# Mutating a minibinder against a Campylobacterales Arm DNA-binding domain-containing protein

Target, the Arm DNA-binding domain-containing protein: MARTIAPLTNIEIKSAKSKEKDYKLFDGGGLFILVVKSGGKRWRLKYRFNNKEKVLSIGTYPVLSLKDAREIRDNYKNLIAKGIDPIEQKK

Starting minibinder: GYDDEHDDIIGEKVAHKALDILLERGVVLAYSENYRIIVTPLGDYRYEIAVADKNGNIYYRMWLRYNPETEEIEEIAEQ

Structure prediction before any mutation:
Amino acid sequence: MARTIAPLTNIEIKSAKSKEKDYKLFDGGGLFILVVKSGGKRWRLKYRFNNKEKVLSIGTYPVLSLKDAREIRDNYKNLIAKGIDPIEQKK
Amino acid sequence: GYDDEHDDIIGEKVAHKALDILLERGVVLAYSENYRIIVTPLGDYRYEIAVADKNGNIYYRMWLRYNPETEEIEEIAEQ
């Protein structure tokens, strides 16, 4: 197996600029940030539950820092390990 | 949306396929964290992959397409 993608840094996220198209940067462990062309930065988590791949919206940068997003990902992964789908908890 | 969720899932798969190719070609080194993979959806299951150094300079590009029928990811010509 190839190595995991290099984790993000605070400087990279802060300095990431909007482009003509939305783009994605990856922290690993399913966590990524979507840099929206309109100017936002949105945290997303890709995960697998019951053999299905799903994506959960966590929140926005900078309201949620990189540290905050990683903690939320880890909490959701704990729910997944217990058989709880994080999307269903948010409902 | 539905299209957004699929694009996020496919984009993550594309990022990992890109990493495998980049390692195989020696574009990035194993155990290095001095690169950034940037994934830009282009529509019609096509993605631009850009690789930046720690200063943000792009030094490699490639284009990948996800085939929704086979679920395979293949390199395509420069877009």
């Amino acid at each position: 197996m190839a190595r995991t993608i290099a984790p993000l840094t605070n400087i990279e996220i802060k300095s990431a600029k909007s482009k003509e198209k939305d783009y994605k940067l990856f922290d690993g462990g399913g966590l990524f940030i979507l840099v929206v062309k309109s100017g936002g930065k949105r945290w997303r988590l890709k995960y697998r539950f019951n053999n299905k791949e799903k994506v959960l919206s966590i929140g926005t940068y900078p309201v949620l820092s990189l540290k905050d997003a990683r903690e939320i990902r880890d909490n959701y992964k704990n729910l997944i390990a217990k058989g709880i789908d994080p999307i269903e908890q948010k409902k | 949306g539905y299209d957004d969720e699929h694009d996020d899932i496919i984009g993550e798969k594309v990022a990992h396929k890109a990493l495998d190719i980049l390692l195989e070609r020696g574009v990035v080194l194993a155990y290095s964290e001095n690169y950034r993979i940037i994934v830009t959806p282009l529509g019609d299951y096509r993605y631009e992959i850009a690789v930046a150094d720690k200063n943000g300079n792009i030094y490699y590009r490639m284009w990948l397409r996800y085939n929704p029928e086979t679920e395979e990811i293949e390199e395509i010509a420069e877009q």

All structures and binding changes here come from computation, and none has been measured.

## I9V and E12R

Together, I9V and E12R give a large predicted loss. In the starting design, the first parent, I9 rests against target K46, E53, K54 and V55, while binder E12 lies on F26 and forms a salt bridge with K46. Valine shortens one side chain and arginine reverses the other's charge. Either could matter, but the mutant cannot be placed reliably on the target, so its contacts are unknown.

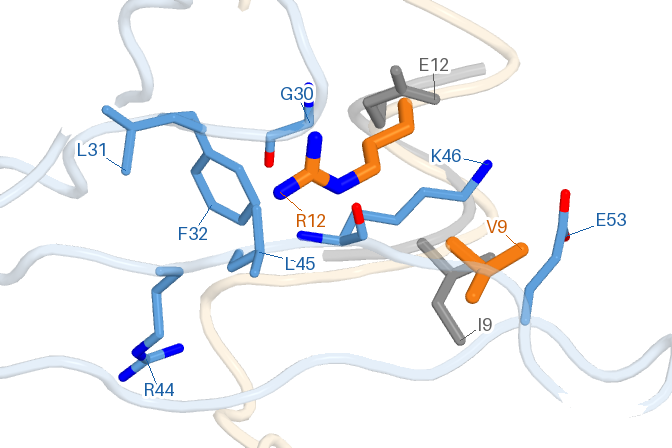
I9V and E12R laid onto the parent's pose near target F32, R44, K46 and E53, with old side chains gray, new ones orange and target residues blue. Throughout, dashed lines are the polar contacts of just the one model drawn; the text goes by what most predictions agree on, which may be fewer bonds.

## I37L

I37L is predicted to be harmful. The isoleucine, in the binder's first strand, only grazes target K24, L25 and F26, and leucine still grazes the first two. That difference explains little. Possibly the strand prefers a beta-branched residue.

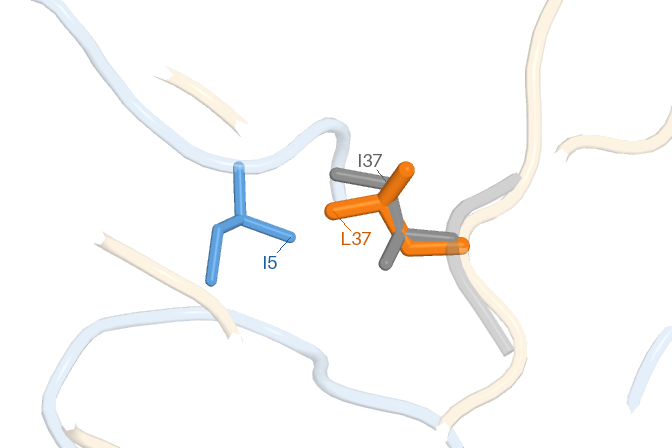
I37L beside target I5.

## H16Y

H16Y is expected to help a great deal and becomes the parent. On the first helix, histidine packs against target I5, whereas tyrosine covers both I5 and R3. The larger ring probably suits the nonpolar I5 and the long arginine side chain. Elsewhere, binder E5 gains contact with target V55, and binder Y35 hydrogen bonds to the backbone of target A6.

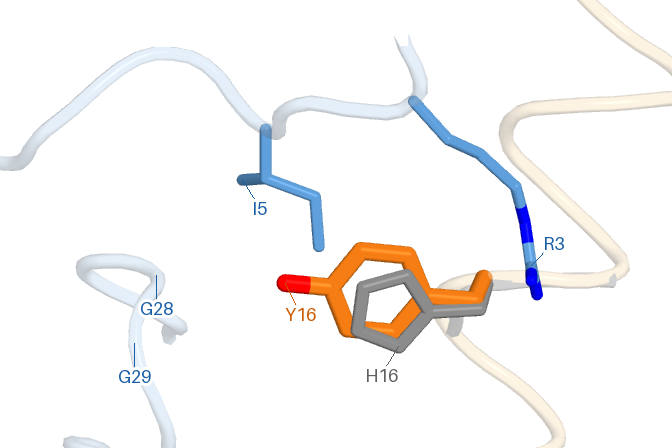
H16Y with target R3, I5, G28 and G29.

## I58V

I58V brings a predicted loss. Neither residue at this loop position keeps contact with the target, yet binder Y35 loses its hydrogen bond to target A6. Any effect is presumably indirect, through the binder's own packing.

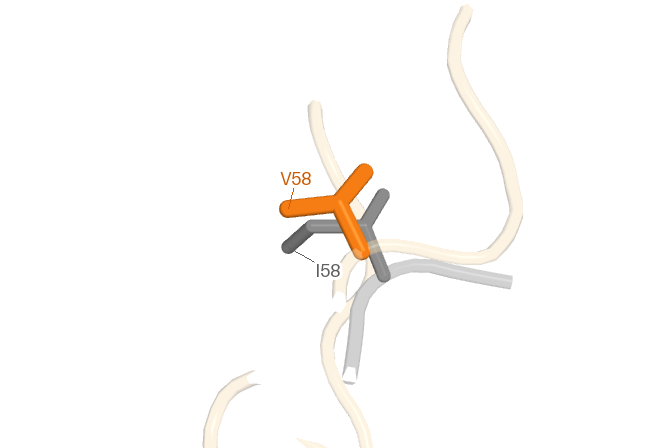
I58V, with no target residue near enough to draw.

## L22V

L22V is predicted to be harmless, with no real gain, so the parent stays. Both side chains at this helix position sit clear of the target. Binder D20 stops packing against target R3, apparently at little cost.

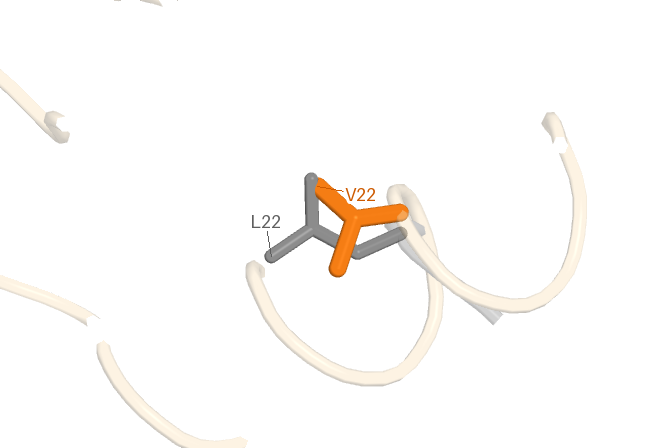
L22V, with no target residue within drawing range.

## K13T

K13T is expected to hurt badly. The lysine on the first helix forms a salt bridge with target E53, despite lying near the positive R48. Threonine hydrogen bonds to target K46 instead, and binder E5 loses its packing on V55. A short, neutral side chain seems a poor substitute for a charge that reaches E53.

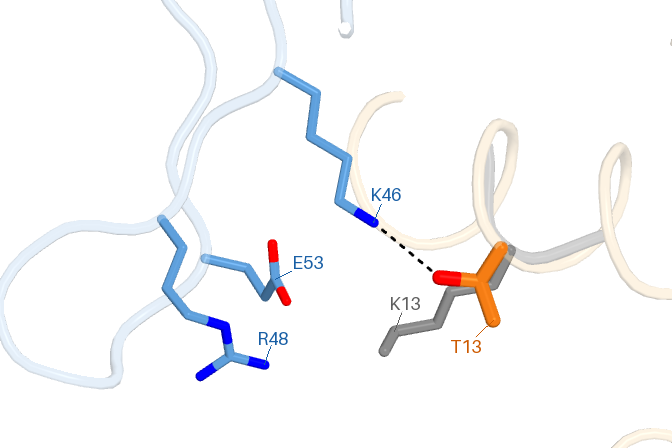
K13T with target K46, R48 and E53.

## K13M and D20S

Pairing K13M with D20S produces a large predicted loss. Methionine has the length of lysine but no charge, and it makes no lasting target contact. Serine gives up the aspartate's packing and salt bridge with target R3, and binder E5 again loses its packing on V55. The result fits a need for the bridge to target E53, though the two mutations cannot be separated.

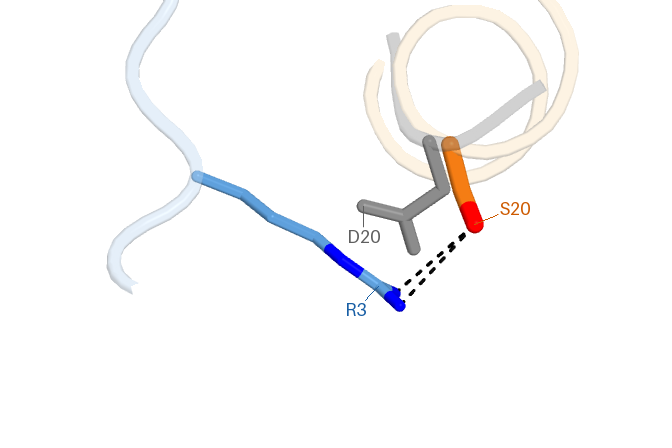
D20S beside target R3.

## Y16L

Y16L is predicted to be very harmful. Leucine keeps target I5 but loses R3. Binder D7 also loses its salt bridge to K24, and packing disappears between binder E5 and V55 and between binder E12 and K46, although that glutamate gains a hydrogen bond to the backbone of target G30. Since histidine also misses R3, tyrosine's reach looks more important than hydrophobicity alone.

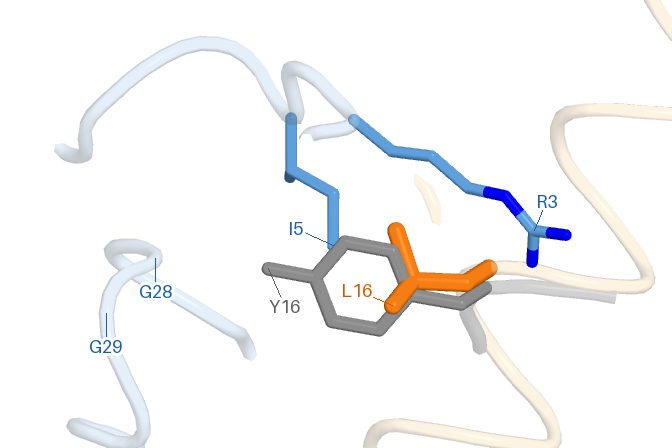
Y16L with target R3, I5, G28 and G29.

## E33K and A50E

E33K with A50E gives a predicted gain, and both pass into the new parent. In the loop, E33 packs on target A6 and P7, while lysine just brushes A6. On the second strand, A50 has no steady partner, but glutamate forms a salt bridge with target K19. That bridge is a plausible source of the gain, although neither mutation is tested alone.

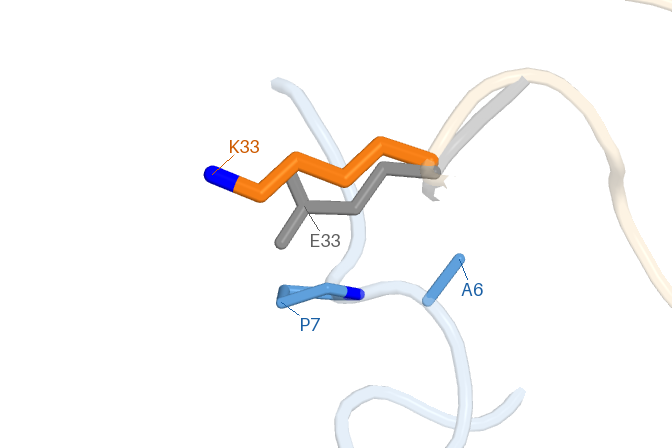
E33K near target A6 and P7.

## G11S

G11S is expected to help and is carried forward. Glycine makes only glancing contact with target F26, whereas serine packs against target K24 and hydrogen bonds to it. The small hydroxyl probably supplies a polar partner without crowding the interface, and replacing glycine may also steady the helix.

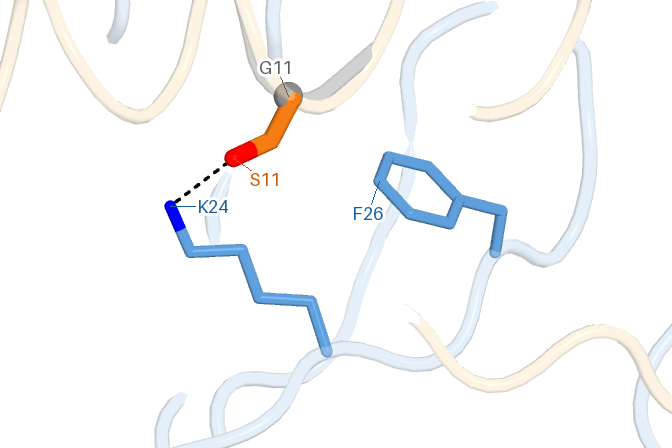
G11S with target K24 and F26.

## E12R and R36H

Combining E12R and R36H is predicted to be harmful. Binder R12 still packs on target F26 and K46, but a like-charge pairing replaces the salt bridge to K46.

On the first strand, R36 hydrogen bonds to the backbone of target A6 and P7, packs on L8, E12 and L25, and forms a salt bridge with the target's E12. Histidine keeps only L8 and E12, with a hydrogen bond to the latter. Binder Y35 also loses its bond to A6, while binder T40 gains contact with target Y23. Either mutation could account for the result.

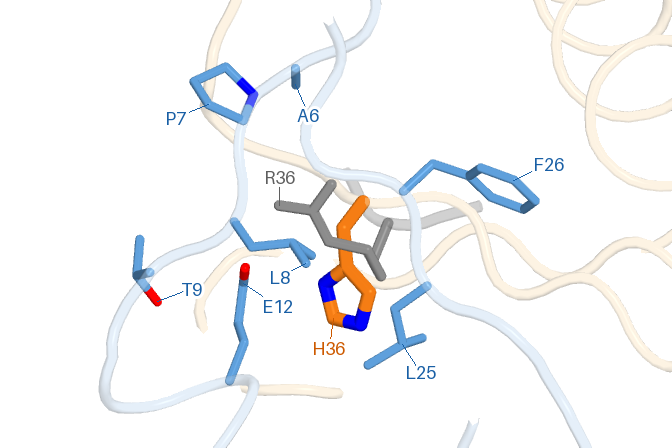
R36H with target A6, P7, L8, E12 and L25.

## R36Q

On its own, R36Q causes a predicted loss. Of the arginine's contacts, glutamine retains only packing against target E12. Binder K33 trades target P7 for packing on A6 and hydrogen bonds to T4, which is not enough to compensate. Like histidine, glutamine seems to lack the reach and charge to engage both the target's loop backbone and its glutamate.

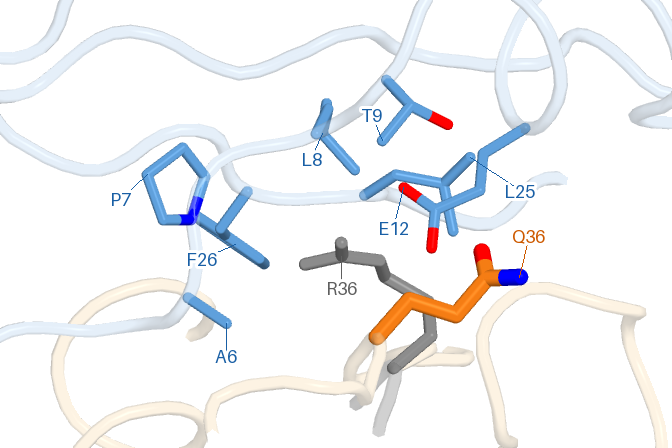
R36Q with target A6, P7, L8, E12 and L25.

## D7A and E50A

D7A plus E50A is expected to hurt. Each removes a salt bridge to a target lysine: A7 hardly reaches K24, and A50 no longer holds K19. Losing these charge pairs is the likely cause, but their shares are unknown.

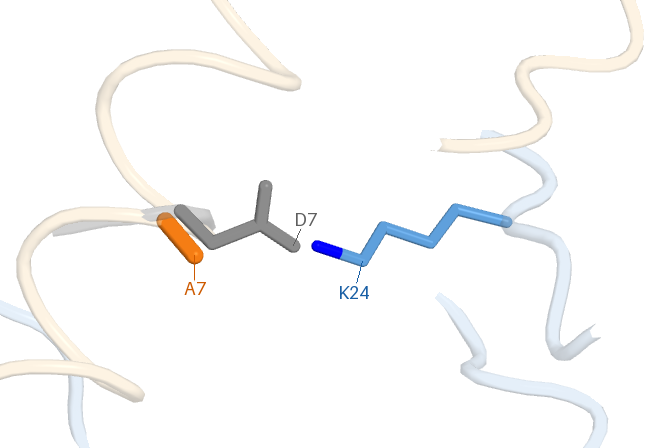
D7A beside target K24.

## D20E

For D20E the prediction is essentially no change, and it is not kept. Aspartate packs against target R3 and forms a salt bridge with it, while the longer glutamate makes only passing contact. This bridge therefore appears dispensable, at least while the position stays acidic.

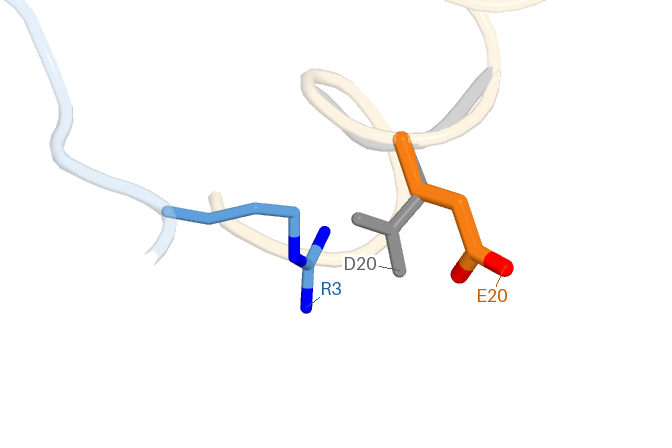
D20E beside target R3.

## E5H

E5H is predicted to be neutral, leaving the parent in place. Near the start of the helix, glutamate packs on target V55 and hydrogen bonds to its backbone. Histidine keeps just the packing, which suggests the hydrogen bond adds little.

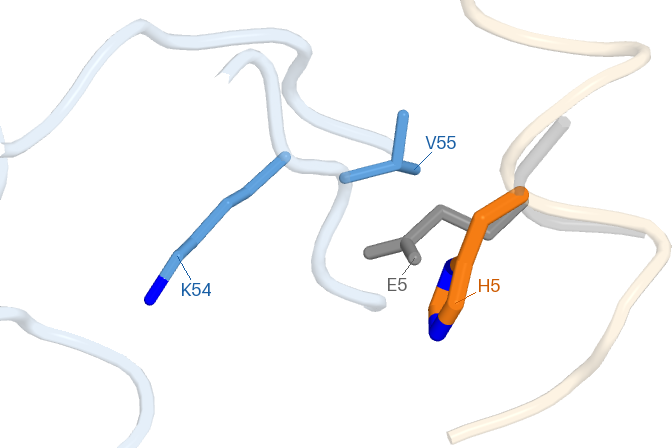
E5H with target K54 and V55.

## L19N and S32L

A large predicted loss follows from L19N with S32L. Asparagine exchanges the leucine's packing on target I5 for a hydrogen bond to the backbone of T4. In the loop, S32 skims target A6, and leucine has no steady contact. Binder D20 and K33 also lose packing on R3 and P7, respectively, and Y35 loses its bond to A6. Removing nonpolar cover from I5 may loosen this whole region, though S32L could contribute too.

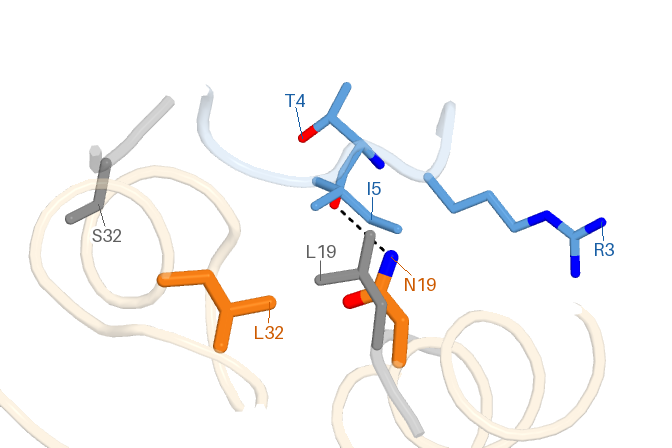
L19N and S32L, with target R3, T4 and I5.

## D7N and E12M

Together, D7N and E12M are predicted to be harmless but no better, so neither is kept. The salt bridges to target K24 and K46 both disappear. Asparagine scarcely meets K24, but methionine keeps packing on F26 and K46 and adds G30 and F32. Broader nonpolar contact may offset the lost charges, so neither bridge looks strictly required.

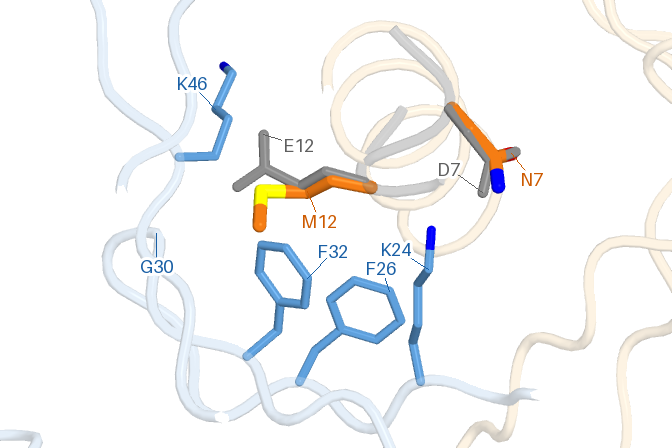
D7N and E12M with target K24, F26, G30, F32 and K46.

## L42E

L42E is expected to make little difference and is not adopted. Leucine, on the first strand, packs against target K21. Glutamate makes only faint contact and forms no salt bridge, a reminder that opposite charges need suitable geometry to pair.

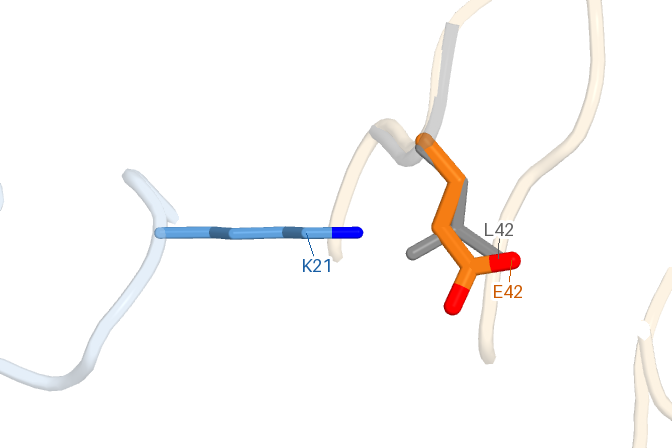
L42E beside target K21.

## P41D

P41D is also predicted to be neutral, and the parent stands. Proline lightly touches target K21, D22 and K24, and aspartate just the first two. With so little contact either way, this strand position seems tolerant.

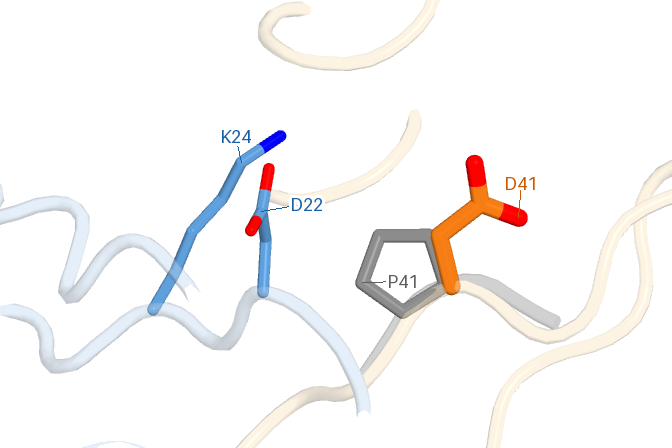
P41D with target D22 and K24.

## The final design

The best design carries G11S, H16Y, E33K and A50E. It shows a large predicted gain over the start, with a confidently modelled interface.

Final sequence: GYDDEHDDIISEKVAYKALDILLERGVVLAYSKNYRIIVTPLGDYRYEIEVADKNGNIYYRMWLRYNPETEEIEEIAEQ

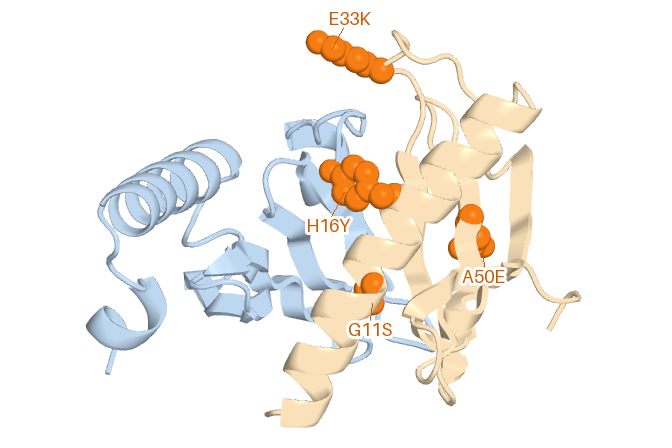
The final complex, with the target pale blue, the binder pale orange and side chains that differ from the start as orange spheres.

## What this target wants from a binder

The predictions favor a helix and a strand working together. On the binder's helix, the best-supported choices are tyrosine at 16 to cover target R3 and I5, lysine at 13 to reach E53, and a small hydroxyl at 11 for K24. Leucine at 19 probably helps cover I5. Position 12 lies against target F26 and K46 and accepts glutamate or, alongside D7N, methionine. Both mutants with arginine there fare worse, though each carries a second mutation.

On the strand, the predictions favor arginine at 36, linking the target's A6 and P7 backbone with its E12, and isoleucine over leucine at 37. Glutamate at 50 probably helps by pairing with target K19. Several other binder residues hold the modelled interface but are never varied: D8 bridges target K24 and R44, A15 rests on F26, I38 packs on Y23 and L25, and V39 pairs backbone to backbone with K24.

Binder positions 5, 20, 22, 41 and 42 each tolerate the single substitution tried there. The changes to avoid, by these predictions, are smaller side chains at 16 or 36, loss of the positive charge at 13, and trimming I58, which matters even without a steady target contact.